Side-chain replacements in a minibinder

The target is a carboxymuconolactone decarboxylase-like domain-containing protein from Sulfurimonadaceae.

Target sequence: MCLLNIVDENNAMGAVQITYREIKSVFGVIPTGFKLWSIEPDMLQHHWEDVKQSLSQDAEMQKFNAIMRYLISEIEGCDYCVGFNSGLLINVFGMTQEELFNMAREPQSAPLSDIQKAHLLFALKVVNEPKNINSSDVDKLRALNMSDQEIFQLAHKSAKLAMTDMLLTAFKVQD

Starting binder sequence: MRRRRRRRFRRFFRRFREFRRRGGGDEDLEEFLRNDDYSPNERFFLHFVKLLLDLKEKEKKKK

In silico complex, binder last:
């Protein structure tokens, strides 16, 4: 279900068809959430490349990514996204429902290293309070040996996750 | 995740652990799911779980 006319798998041609084949080879299906981007073939390809880059990261980064996605999905109110990411955290990374509930209220409780928690808190602040980012926030990350490129990449990733959840919600993307 | 779906996923994870114990990690998950009534988003979730569990196991063996 989607409010826009997405490209159905059986009607996909050209670049959309090629990208759909790759997605299906990895996930066994083409998730409905990817199909929204099929309206603009270049955007579908870029979105898929971002997902592939994330999937190429190690297991510790997969845990960090799942926690970040979960918390951003709570902020954005994407119920499907919350269910998906909480499910991963429970079934793959051993978190309990109580831990997830507590983490959503106090992100500092995330079962991450101190450095990864600093990254997470900055990423969440970008989404929650972009107007309140200041030089102190940036300097704390620099003190952890992050380059300005790395700081921007982290912020860009969090904003892109929020954008994804916002668009899925806005266009009523559902199975 | 709704209570009904949680029960179905618990059955899946029990069966899936047995499947992986037999060395079926590289086998096609869709074949394993063939007779199950999962929606596309549920299938996506289960494939993602498999990818992450396979990744964790692969890293464990390297150490």

All structures and binding outcomes described here are computed predictions, not measurements.

Step 1. Of the starting design and its P40K/F44V/F48L variant, the starting design is predicted to bind far better, and it stays the running best. Binder P40 rests on target D175, while F44 and F48 in helix 3 share target F27 and F84. The variant cannot be placed reliably on the target, perhaps because valine and leucine cover this aromatic surface less fully than phenyl rings do.

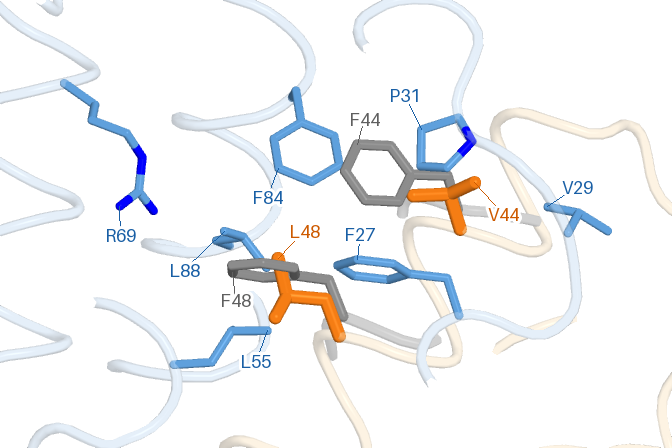
F44V and F48L near target F27, P31, F84 and L88, with old side chains gray, new ones orange and target residues blue. These views use one predicted model apiece and draw its polar contacts as dashes; the text follows the consensus of the predictions, so the two can differ.

Step 2. R2S/F13Q/H47Q is modeled next, and it appears to enhance binding. Binder position 2 makes no lasting contact in either form. Q13 trades packing on target N91 for a hydrogen bond to the target G83 backbone. Binder Q47 still lies on target F27, but loses the histidine's backbone hydrogen bond there and its contact with G28. Binder F9 newly settles against target Y80, G83 and F84, so part of the benefit may be indirect. All three replacements are carried forward.

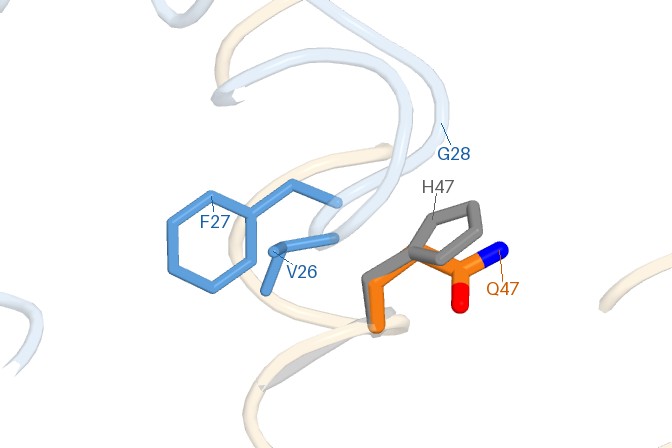
H47Q beside target V26, F27 and G28.

Step 3. The predicted binding call for F9Y/R20K/F48Y is a loss, so the running best stands. Binder K20 and Y48 keep their predecessors' contacts, but Y9 no longer holds against target Y80, G83 and F84. A poorly accommodated hydroxyl at position 9 is a plausible cause, though it is not tested alone.

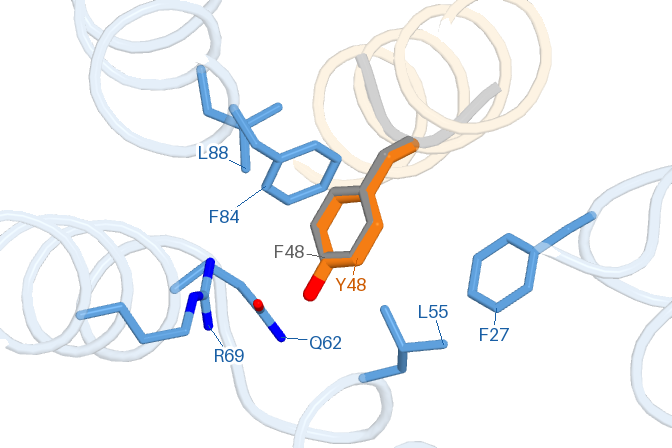
F48Y among target F27, L55, F84 and L88.

Step 4. When introduced into the running best, F16Y/F45V/K56V is predicted to impair binding severely, and it is discarded. Beforehand, binder F16 touches target N91, F45 covers target F84, G87 and L88, and K56 hydrogen-bonds to the target V92 backbone. No dependable bound arrangement emerges afterward. Valine may be too short to fill the space over target G87, which has no side chain.

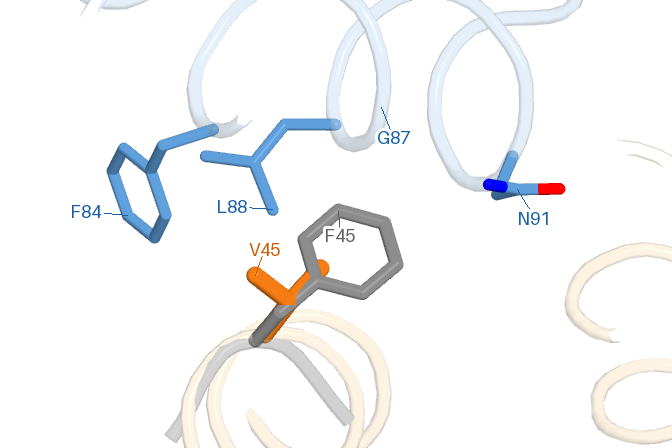
F45V facing target F84, G87, L88 and N91.

Step 5. Between the running best and the S39T/N41D/F48Y variant, neither is predicted to bind better, and the running best stays. Binder positions 39 to 41 let go of target D175, while D41 forms hydrogen bonds with target T32, possibly in compensation. Binder Y48 again retains target F27, L55, F84 and L88, suggesting that this site tolerates a hydroxyl on the ring.

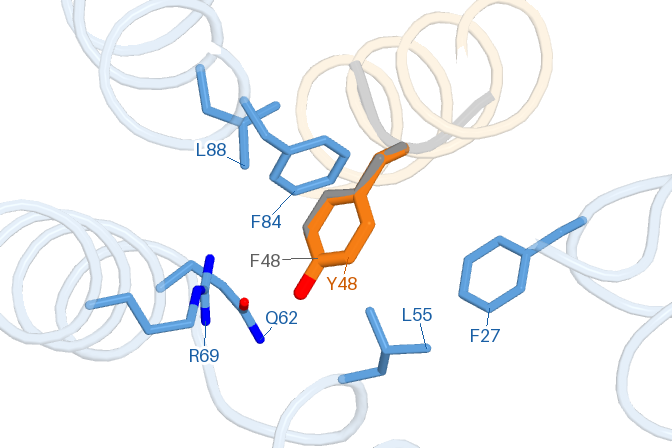
F48Y with target F27, L55, Q62, R69, F84 and L88.

Step 6. As modeled, R6Y/N41Y/F45W leaves binding about the same, and it is not adopted. Binder Y6 reaches target D79. Y41 exchanges hydrogen bonding to target D175 for a bond to the Y80 backbone. Binder W45 keeps the phenylalanine's partners, adding target N91 and a bond to the F84 backbone. Binder R20 loses its bond to target N91, and the gains and losses may cancel.

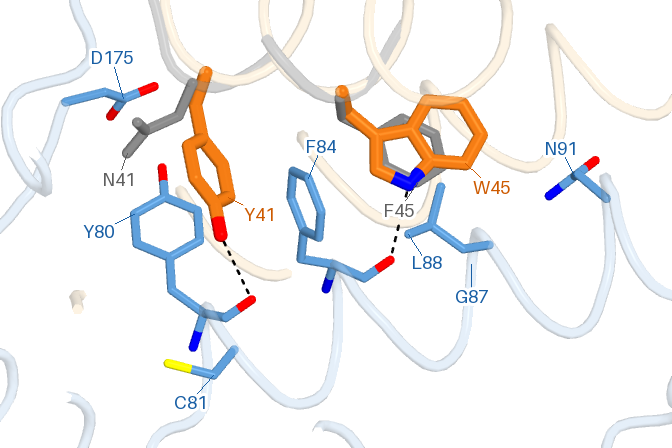
N41Y and F45W near target Y80, F84, N91 and D175.

Step 7. For R6N/V49W/L53Y, the computed call is a large loss, leaving the running best unchanged. Binder position 6 stays unengaged, and Y53 keeps target V92. Binder W49 leaves target V92 for F84, G87, L88 and N91, while binder F9 loses target Y80 and F84, and Q13 loses its bond to target G83. The bulky indole may crowd helix 1 out of position.

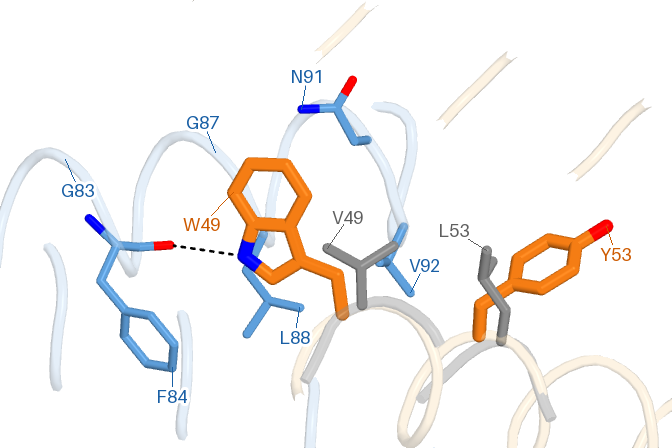
V49W and L53Y along target F84, G87, L88, N91 and V92.

Step 8. Introducing R5F/N41D/L55V is expected to weaken binding, and the variant is dropped. Binder F5 packs against target Y80 and D175, where arginine only grazed the target's C-terminus, but binder F9 loses target Y80. Binder V55 keeps target D58 and A59. D41 again bonds to target T32, yet this time remains close to the like-charged target D175, so repulsion may contribute.

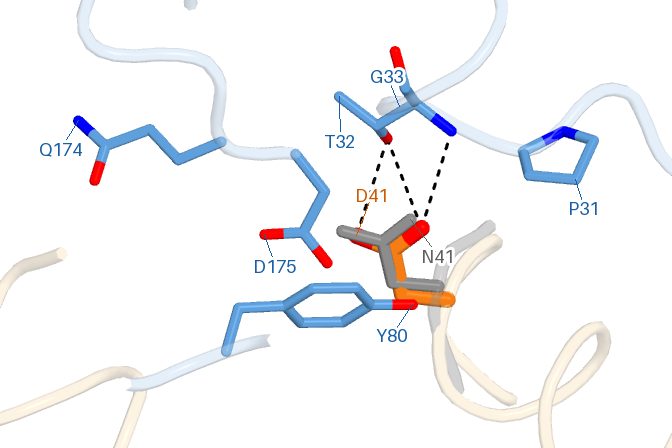
N41D near target T32, Y80 and D175.

Step 9. Of the running best and the Q13T/N41V/K56Y variant, the running best is by far the stronger predicted binder and is retained. Each replacement removes hydrogen bonding: binder position 13 to target G83, 41 to target D175, and 56 to target V92. Binder S39 also loses its bond to target D175, and F9 leaves target Y80. New packing, including binder Y56 on target A59 and F93, apparently cannot compensate.

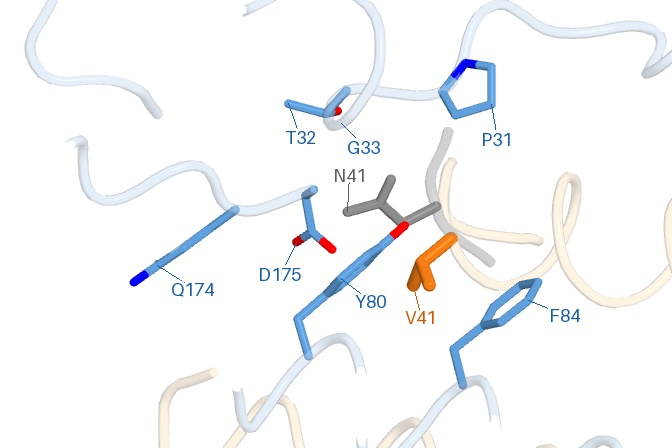
N41V beside target T32, Y80, F84 and D175.

Step 10. The model of P40M/F44W/L52Y indicates greatly impaired binding, and the running best stands. There, binder F44 fits among target F27, P31, F34 and F84, and L52 among target Q62, L88, V92 and F93. The variant finds no reliable docking position. Larger rings may overfill these sites, and removing proline could loosen the start of helix 3.

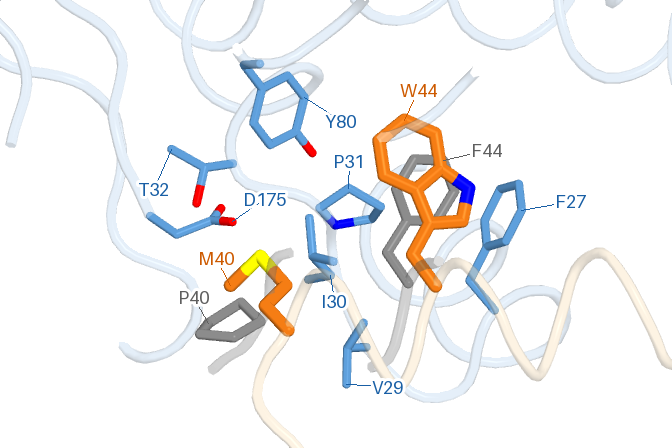
F44W and P40M near target F27, V29, P31 and D175.

Step 11. The predicted call for R6E/F16M/L55V is a large loss, and nothing carries forward. Binder position 6, previously unengaged, now puts a negative charge near target D79, which is probably unfavorable. M16 only brushes target N91, where phenylalanine packed, while V55 keeps its contacts. Binder F9 also loses target Y80, and the hold of P40 and N41 on target D175 loosens.

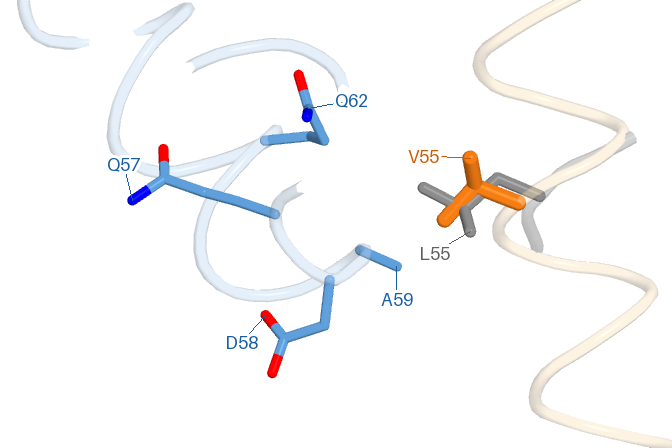
L55V alongside target D58, A59 and Q62.

Step 12. Placed in the running best, R10I/R17Q/P40I lowers predicted binding and is set aside. Binder position 10 remains without a steady partner, and Q17 keeps target I90. Binder position 40 moves from target D175 to V29 and P31, while F44 loses target F34. The start of helix 3 may shift, but the contacts give no clear explanation.

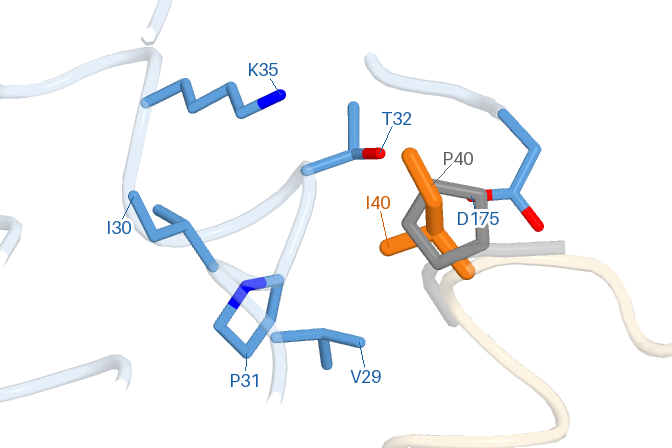
P40I near target V29, P31 and D175.

Step 13. Between the running best and the R6N/F44L/F48P variant, the prediction strongly favors the running best, which is kept. Binder R6 has no steady contact to lose, but the rings that meet target F27 and F84 are both removed, and no trustworthy complex results. Proline, lacking a backbone amide hydrogen, may also disrupt helix 3.

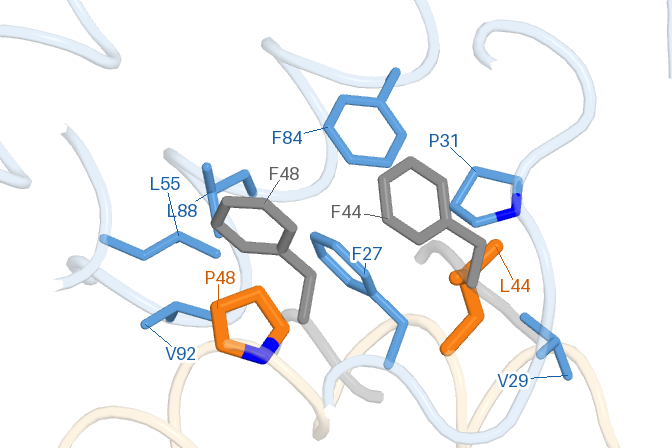
F44L and F48P opposite target F27, P31, F84 and L88.

Step 14. When F9W/S39T/K56L is modeled, it appears to enhance binding. Binder W9 keeps the packing on target Y80, G83 and F84 and adds a hydrogen bond to the Y80 backbone. Binder T39 preserves the serine's bond to target D175, whereas L56 gives up the lysine's bond to target V92 and only skims the surface. The indole, both broad and a hydrogen-bond donor, is a plausible contributor, although its effect is not isolated. This variant becomes the running best.

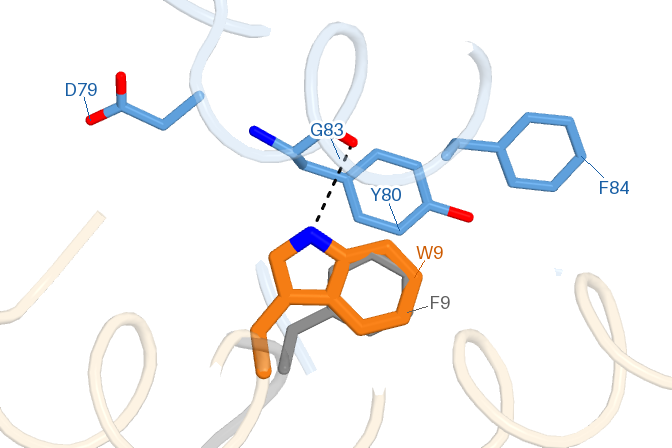
F9W against target D79, Y80, G83 and F84.

Step 15. For Q13M/R43K/V49A, the computed binding call is a loss, so the running best holds. Binder Q13, by now only in light contact, gives way to a methionine lying on target G87, and K43 keeps target V29. The shorter A49 scarcely reaches target V92, and binder W9 detaches from target Y80. Either lapse could account for the decline.

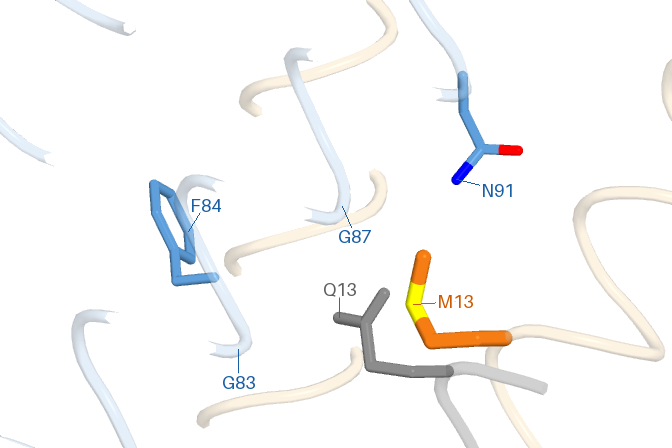
Q13M facing target G83, F84, G87 and N91.

Step 16. Introduced into the running best, R17V/P40A/V49S is predicted to impair binding sharply and is not kept. Binder V17 loses target I90, and A40 is as peripheral as the proline it replaces. The small, polar S49 makes little contact with target V92. Binder W9 again loses target Y80, and R6 loses a salt bridge to target D79, suggesting that helix 1 is less well seated.

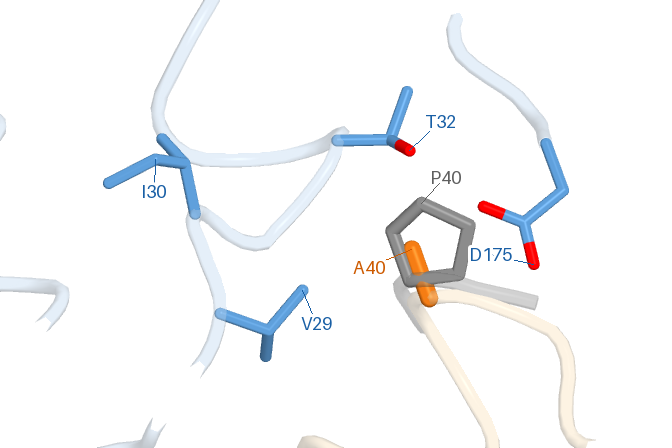
P40A near target V29, I30, T32 and D175.

The best design overall comes from step 14. It carries R2S/F9W/F13Q/S39T/H47Q/K56L and is predicted to bind far better than the start, with a confidently modeled interface.

Final binder sequence: MSRRRRRRWRRFQRRFREFRRRGGGDEDLEEFLRNDDYTPNERFFLQFVKLLLDLLEKEKKKK

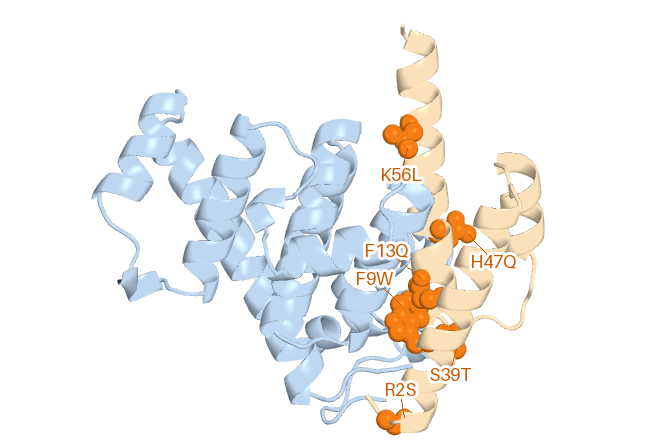
The final complex, with the target pale blue, the binder pale orange and side chains that differ from the start as orange spheres.

For this target, the predictions favor a hydrophobic face on binder helix 3. Aromatic residues at 44, 45 and 48 cover target F27, F84, G87 and L88, while the moderately sized binder V49, L52 and L53 meet target V92. On helix 1, they favor an aromatic residue at 9, tryptophan in the best design, seated on target Y80; every variant that gives up this contact is predicted to bind less well. At the edge, they favor neutral hydrogen-bond donors at binder 39 and 41, facing target D175.

Because replacements always come in groups, cautions about single positions are inferences. Tyrosine at binder 48 and tryptophan at 45 can be tolerated. The predictions disfavor removing the rings at 44, 45 or 48, enlarging 44 or 52, making 49 larger or smaller than valine, and leaving an acidic side chain close to target D79 or D175.